# An antibody Fv against a Roseobacteraceae globin

The starting design is an antibody Fv whose heavy and light chains sit against helices and loops of a globin from Roseobacteraceae. All structures and outcomes here come from computation, not from experiment.

Target sequence: MHLSDEEIELVRKGFDMARSEDLFTESARFYENLFKRAPRLRHLFRDDLEGQGMRFMTTLRTVVVTMNDPDALHRELRPLGHLHSSIGIHPEDFEPMGEALMDTFRDTLGDDFTPEMEASWRKAYGMIAEKMMELGQIR

Starting design: VH: QVQLVQSGAEVKKPGASVKVSCKASGYNFTTRAINWVRQAPGQGLEWIGWIKMNNGEPKYNEKFKGRVTMTRDTSISTAYMELSRLRSDDTAVYYCATRRLGTEYAFAYWGQGTLVTVSS VL: DIQMTQSPSSLSASVGDRVTITCKASQNIYNNLAWFQQKPGKAPKALIYSADKLESGVPSRFSGSGSGTDFTLTISSLQPEDFATYYCQQSYRSPTTFGQGTKLEIK

Computed backbone of the complex, before any changes:
Amino acid sequence: MHLSDEEIELVRKGFDMARSEDLFTESARFYENLFKRAPRLRHLFRDDLEGQGMRFMTTLRTVVVTMNDPDALHRELRPLGHLHSSIGIHPEDFEPMGEALMDTFRDTLGDDFTPEMEASWRKAYGMIAEKMMELGQIR
Amino acid sequence: QVQLVQSGAEVKKPGASVKVSCKASGYNFTTRAINWVRQAPGQGLEWIGWIKMNNGEPKYNEKFKGRVTMTRDTSISTAYMELSRLRSDDTAVYYCATRRLGTEYAFAYWGQGTLVTVSS
Amino acid sequence: DIQMTQSPSSLSASVGDRVTITCKASQNIYNNLAWFQQKPGKAPKALIYSADKLESGVPSRFSGSGSGTDFTLTISSLQPEDFATYYCQQSYRSPTTFGQGTKLEIK
Repeated sequence: MHLSDEEIELVRKGFDMARSEDLFTESARFYENLFKRAPRLRHLFRDDLEGQGMRFMTTLRTVVVTMNDPDALHRELRPLGHLHSSIGIHPEDFEPMGEALMDTFRDTLGDDFTPEMEASWRKAYGMIAEKMMELGQIR
Repeated sequence: QVQLVQSGAEVKKPGASVKVSCKASGYNFTTRAINWVRQAPGQGLEWIGWIKMNNGEPKYNEKFKGRVTMTRDTSISTAYMELSRLRSDDTAVYYCATRRLGTEYAFAYWGQGTLVTVSS
Repeated sequence: DIQMTQSPSSLSASVGDRVTITCKASQNIYNNLAWFQQKPGKAPKALIYSADKLESGVPSRFSGSGSGTDFTLTISSLQPEDFATYYCQQSYRSPTTFGQGTKLEIK
């Protein structure tokens, strides 16, 4: 896990600019984009899609704030890793999830989602995904 | 550092319009939406809407639909809220507010408030 | 719209007391709840966000708890500067809505 201060600043700036007033709308956008890329994942979230979306979006925002604090990061990602493991997410599912996250930023930010910001977010996502798989024992 | 400074108090008659300004400083104005909230005397808080500073896109509480217009001027870092066809129950203090990274949706920074009095 | 109902509407307490204020949402808002303090003639001040996270610069005697529909703000040892009106706010669905307020007065 190593983002430079500049990469962290770009991640935080992009997230801050992308926030809408309404968390329900943000999580719905992410899952819409995810299910376009990986329709089979829809059935894994069927029982509690809204609640799972809320936990993901809330955790993502908290991670963005605490990126430089490994203990806080670990604490925030553990429940999410367990959740994804419990519903049957496999390691290969993290790729379409990462792409759906980029789609969602692109949809909300348009031209403000610069190549530099996207690269920084892809690096941050890789770190988050790796830690989630570790904590949820996703193999 | 972050500061939101609003225009002064207004006294209006029913049927008139009022336009309140909110000048921001201490942050990149285009990165955060400005929210408008009002508080009638002795009453609680009521969200009116927000406006995105980067593109000017507003979202209004349906209660005010058709009577509220939010705009901004990025060249002077100023947001505006205009409320038309005023009624006596529009008498309130009107606040602008914005968030900071890490407070989720909580309003971390508030303007000082603008009292709008609507009387006949 | 999601209605937020606070209890009690007002209460009297003494310096040093432990105070609890509750907030109930009309539907599940998960942890998307903030608490604000407001003194007469002043803008509200954020205390708690995400139901249980303390805002920067807020004394540790303030804490929040709850999820779903039932939330609590606690002041563990009341201080003279804590006499104010307190509001909860949900930010899960538009329009964001506030509770009606709880006035905390000196006994």

Numbering is sequential along each chain. Binder residues are marked heavy or light, and all others belong to the target.

At the start, heavy Trp50 rests against target Glu21. In CDR-H3, heavy Leu101 touches target Asp16 and heavy Glu104 forms a salt bridge with Arg61. Light Tyr30, light Tyr92 and light Arg93 together cover target Phe24, Glu50, Gly51 and Met54. Light Ser94 meets target Asp22, and light Lys53 pairs with Glu76.

## The heavy loops and the light-chain tyrosines

Trial 1 makes heavy Arg32Lys + heavy Gly102Glu. The arginine only grazes target Asp16, and the glycine only grazes Val65. The pair is predicted to improve binding greatly and is carried forward.

Heavy Lys32 now forms a salt bridge with Asp16, while heavy Glu102 and heavy Leu101 both lie against Val65. The light-chain contacts with Glu76 and Asp22 are lost. Better charge pairing and fuller cover of the valine are plausible reasons, but neither change is tested alone.

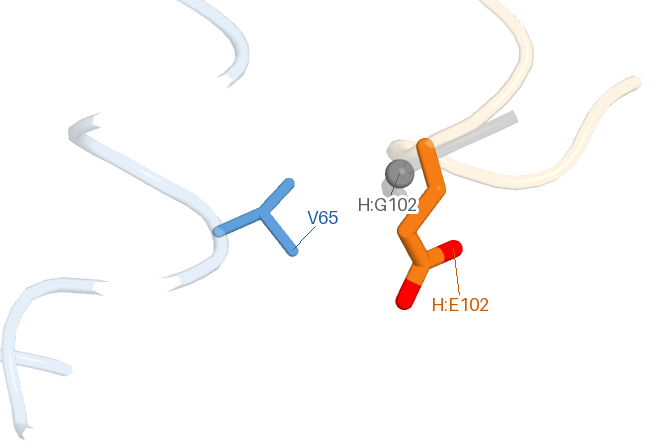
Heavy Gly102Glu beside target Val65, with the old side chain in gray, the new one in orange and target residues in blue. Throughout, dashed lines are the polar contacts of just the one model drawn; the description keeps to bonds found in a majority of the models.

Trial 2 makes heavy Tyr105Lys + light Tyr30His. The heavy tyrosine hydrogen-bonds to target Arg19 and also lies along Glu21, Asp22 and Leu23. The light tyrosine covers Glu50, Gly51 and Met54 and bonds to the Gly51 backbone. These changes are predicted to be strongly deleterious and are dropped.

No reliable bound arrangement emerges, so there are no new contacts to interpret. One or both tyrosines may supply a broad surface that the replacements lack.

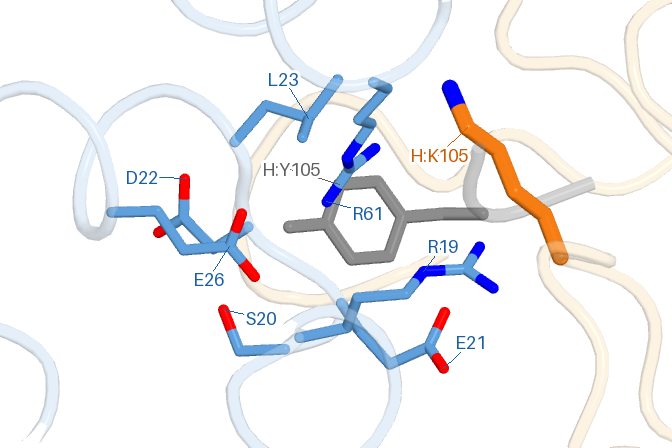
Heavy Tyr105Lys with target Arg19 to Leu23, Glu26 and Arg61.

Trial 3 makes heavy Asn54Tyr + heavy Glu104Gly. The asparagine touches target Met17 and hydrogen-bonds to Asp112, while the glutamate lies against Thr58 and Arg61. Predicted to be beneficial, the pair gives the new best design so far.

Heavy Tyr54 spreads over Met17, Leu109 and Asp112 and bonds to the Thr108 backbone. The backbone of heavy Gly104 bonds to Arg19. The ring probably suits this partly nonpolar patch, and glycine may let CDR-H3 settle closer, though their shares cannot be separated.

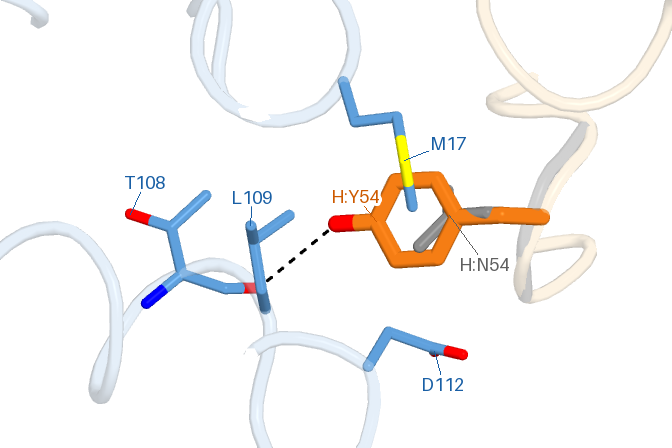
Heavy Asn54Tyr with target Met17, Thr108, Leu109 and Asp112.

## CDR-L3 and the Phe24 patch

Trial 4 makes heavy Thr31Ser + light Tyr92Leu. The threonine touches target Asp16 and Met17. The tyrosine rests on Leu23 and Phe24, shares a backbone hydrogen bond with Phe24 and also bonds to Glu50. The combination is predicted to impair binding and is not kept.

Heavy Ser31 makes a backbone bond with Met17. Light Leu92 bonds to the backbones of Leu23 and Phe24 and touches Leu23 and Met54, but has no hydroxyl for Glu50. Heavy Lys59 also loses a salt bridge with Glu21. The added backbone bonds apparently fail to offset the lost side-chain contacts.

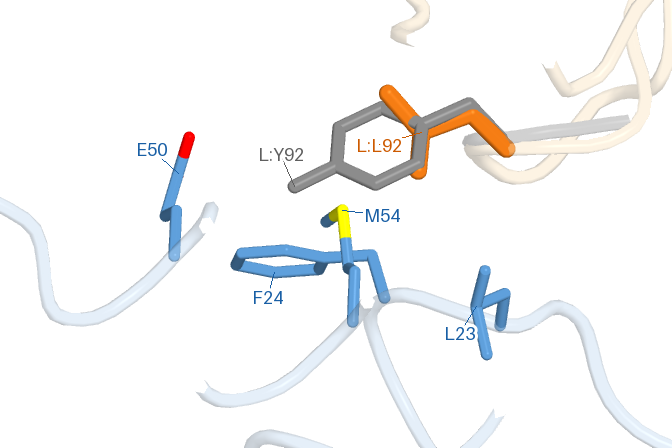
Light Tyr92Leu with target Leu23, Phe24, Glu50 and Met54.

Trial 5 makes heavy Thr103Lys + light Arg93Trp. The threonine just reaches target Arg61, while the arginine leans on Phe24 and forms a salt bridge with Glu50. Binding is predicted to be severely impaired, so the best design so far stands.

The variant cannot be placed on the target with confidence. Tryptophan cannot pair with the charge of Glu50, and lysine might be repelled by Arg61, but both explanations are conjecture.

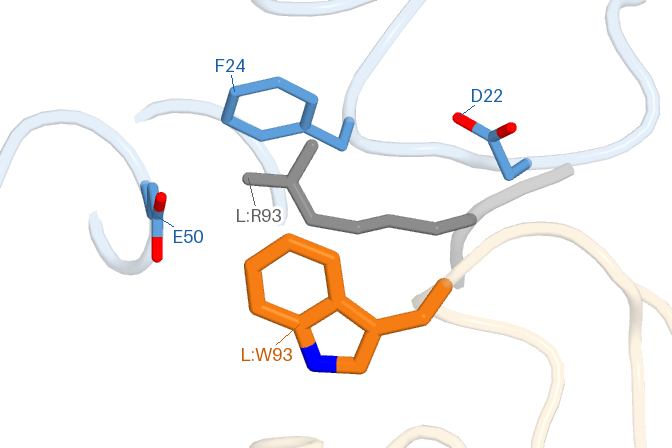
Light Arg93Trp with target Asp22, Phe24 and Glu50.

## CDR-H3 between Arg19 and Arg61

Trial 6 makes heavy Glu102Ser + heavy Tyr105Val. The glutamate touches target Val65 and bonds through its backbone to Arg61. The tyrosine spans Arg19, Glu21, Asp22 and Leu23 and hydrogen-bonds to Glu26. This pair is predicted to be highly deleterious and is discarded.

Heavy Ser102 bonds through its backbone to Arg19 instead, heavy Val105 hardly reaches the target, and heavy Lys32 loses its salt bridge. The shorter side chains likely leave too much surface uncovered.

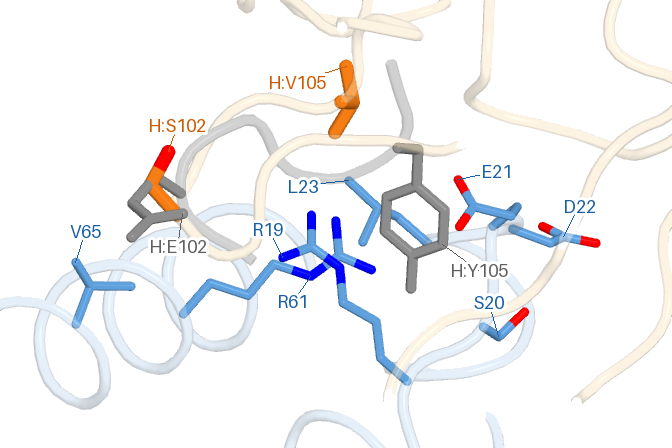
Heavy Glu102Ser + heavy Tyr105Val with target Arg19 to Leu23, Arg61 and Val65.

Trial 7 makes heavy Ala108Ser, at a position with no lasting target contact. The change is predicted to be about neutral, and alanine stays. Serine makes no lasting contact either, which probably explains why its hydroxyl matters so little.

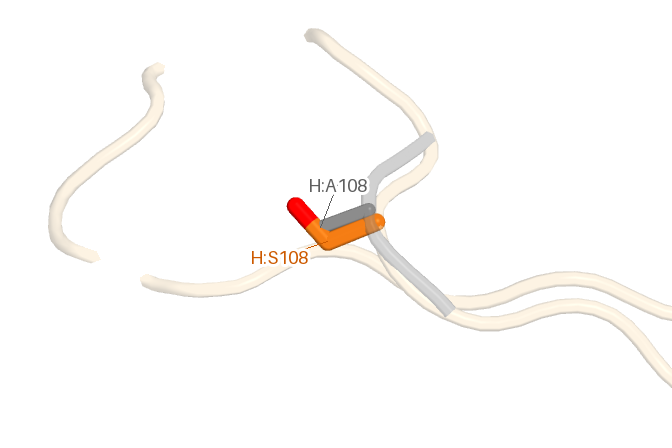
Heavy Ala108Ser, with no target residue close enough to draw.

Trial 8 makes heavy Leu101Ile + heavy Gly104Asp. The leucine nestles among target Arg12, Phe15, Asp16, Arg61 and Val65, and the glycine backbone bonds to Arg19. The changes are predicted to impair binding, and neither is retained.

Heavy Asp104 forms salt bridges with Arg19 and Arg61, yet heavy Ile101 keeps only Phe15, and heavy Lys59 parts from Glu21. Isoleucine branches closer to the backbone and may fit poorly, or the aspartate may displace the loop. New salt bridges alone do not guarantee a better prediction.

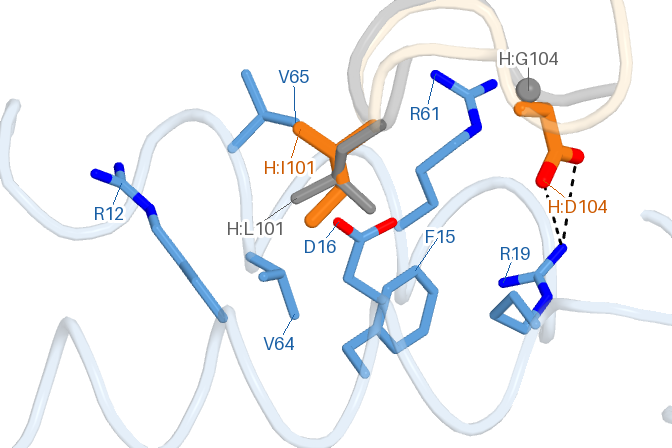
Heavy Leu101Ile + heavy Gly104Asp with target Arg12, Phe15, Asp16, Arg19, Arg61 and Val65.

## The surfaces around Leu23 and Phe15

Trial 9 makes light Asn32Ile, where the asparagine lies against target Leu23. This single change is predicted to improve binding and joins the best design so far.

Light Ile32 touches the same leucine, and a nonpolar side chain is probably a better partner for it than an amide. Elsewhere, heavy Trp47 and heavy Arg99 gain contact with Glu21, and heavy Lys52 bonds to the Met17 backbone.

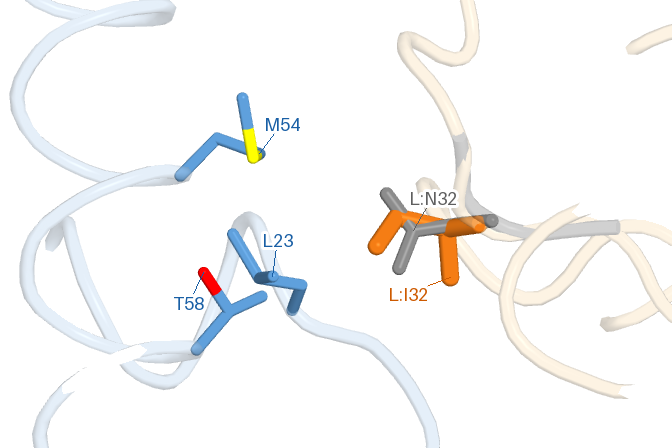
Light Asn32Ile with target Leu23, Met54 and Thr58.

Trial 10 makes heavy Leu101Asp. Here the leucine touches target Arg12, Phe15, Asp16 and Val65. The change is predicted to impair binding severely, so leucine remains.

Heavy Asp101 gives up that packing and puts a negative charge near Asp16, which loses its salt bridge with heavy Lys32. Repulsion and the loss of nonpolar bulk probably both contribute.

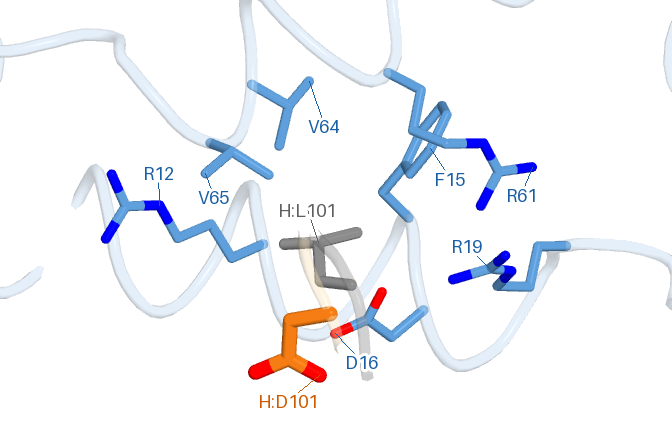
Heavy Leu101Asp with target Arg12, Phe15, Asp16, Arg61 and Val65.

Trial 11 makes light Ile32Val, shortening the side chain that rests on target Leu23. The predicted effect is roughly neutral, and isoleucine is kept. Valine still reaches Leu23, suggesting that nonpolar character counts for more here than exact length.

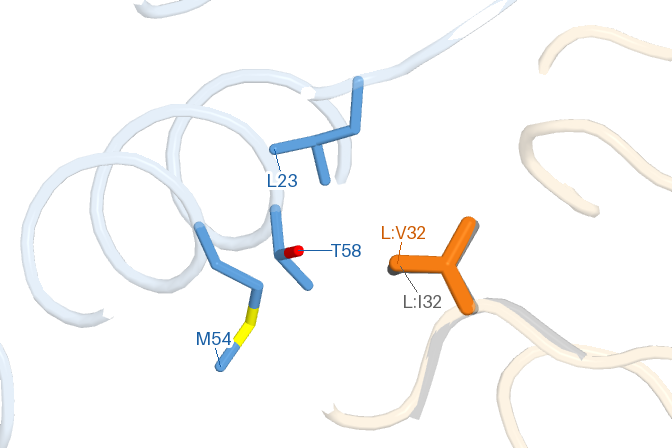
Light Ile32Val with target Leu23, Met54 and Thr58.

Trial 12 makes heavy Gly104Thr + light Ile32Asn. The glycine bonds through its backbone to target Arg19, and the isoleucine touches Leu23. Together the changes are predicted to be strongly deleterious and are set aside.

Heavy Thr104 keeps the Arg19 bond, but light Asn32 only brushes Leu23 and Met54, and heavy Lys52 loses its bonds to the Met17 and Arg19 backbones. Reversing trial 9 likely explains part of the drop, and threonine may also restrict a loop shape that glycine allows.

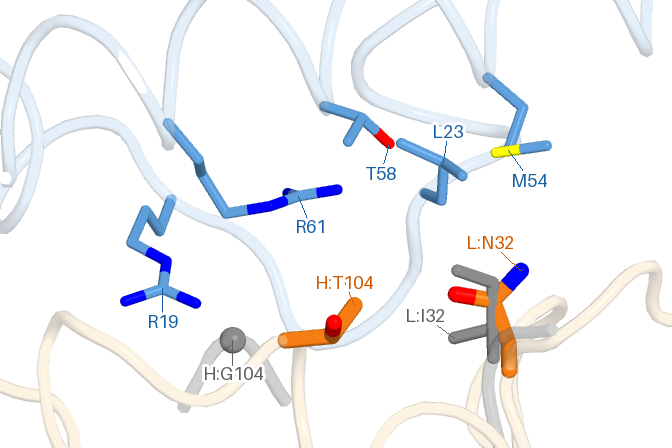
Heavy Gly104Thr + light Ile32Asn with target Arg19, Leu23, Met54, Thr58 and Arg61.

## The helical faces at Met17 and Val65

Trial 13 makes heavy Thr31Tyr + heavy Tyr54Leu. The threonine touches target Lys13 and Met17, while the tyrosine covers Met17, Leu109 and Asp112 and bonds to the Thr108 backbone. The pair is predicted to be deleterious, leaving the best design so far unchanged.

Heavy Tyr31 keeps only Lys13, and heavy Leu54 loses both Leu109 and the Thr108 bond. Thinner coverage around Met17 is a likely cause, and either change could contribute.

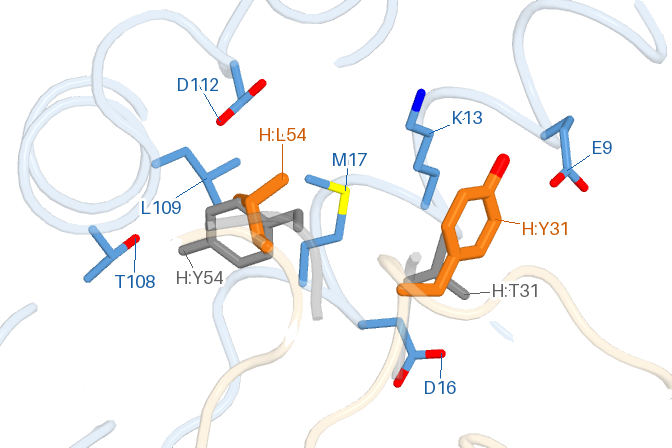
Heavy Thr31Tyr + heavy Tyr54Leu with target Lys13, Met17, Thr108, Leu109 and Asp112.

Trial 14 makes heavy Glu102Asp + light Thr96Pro. The glutamate rests on target Val65 and bonds through its backbone to Arg61, while the threonine has no consistent target contact. Binding is predicted to be greatly impaired, and both changes are rejected.

No dependable model of the complex results, so contacts cannot explain the outcome. Aspartate may be too short to cover Val65, or proline may distort CDR-L3.

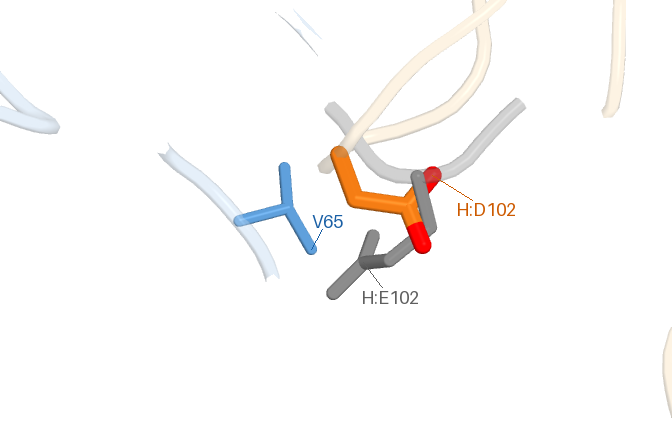
Heavy Glu102Asp beside target Val65.

## The interface as a whole

The best design overall carries heavy Arg32Lys + heavy Asn54Tyr + heavy Gly102Glu + heavy Glu104Gly + light Asn32Ile. It is predicted to bind far better than the start, with a confidently modelled interface.

Final design: VH: QVQLVQSGAEVKKPGASVKVSCKASGYNFTTKAINWVRQAPGQGLEWIGWIKMYNGEPKYNEKFKGRVTMTRDTSISTAYMELSRLRSDDTAVYYCATRRLETGYAFAYWGQGTLVTVSS VL: DIQMTQSPSSLSASVGDRVTITCKASQNIYNILAWFQQKPGKAPKALIYSADKLESGVPSRFSGSGSGTDFTLTISSLQPEDFATYYCQQSYRSPTTFGQGTKLEIK

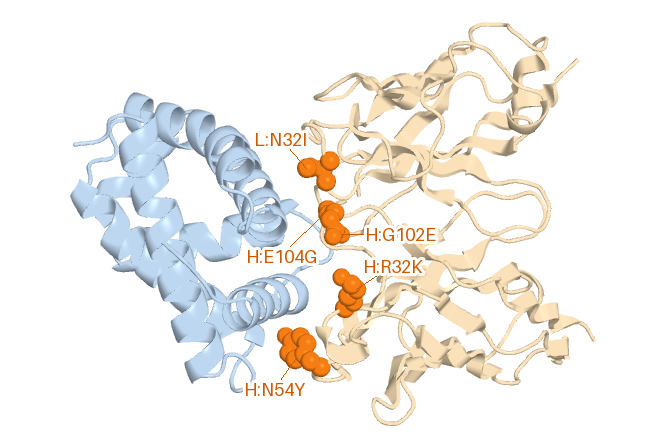
The final complex, with the target in pale blue, the binder in pale orange and side chains that differ from the start as orange spheres.

The predictions favor a binder that holds the target loop from Arg19 to Asp22 with hydrogen bonds and covers the nonpolar spots around it. Single changes give the clearest advice: leucine at heavy 101 against Phe15 and Val65, and isoleucine or valine at light 32 against Leu23.

Paired changes give less certain support for lysine at heavy 32 facing Asp16, tyrosine at heavy 54 over Met17 and Leu109, glutamate at heavy 102 on Val65, and glycine at heavy 104 beside Arg19. They also favor keeping heavy Tyr105 along the target loop, and light Tyr30, light Tyr92 and light Arg93 around Glu50.

The predictions argue most directly against aspartate at heavy 101, next to Asp16, and against the polar asparagine at light 32. More tentatively, they disfavor replacing the contacting tyrosines, removing the charge at light 93 or adding a side chain at heavy 104.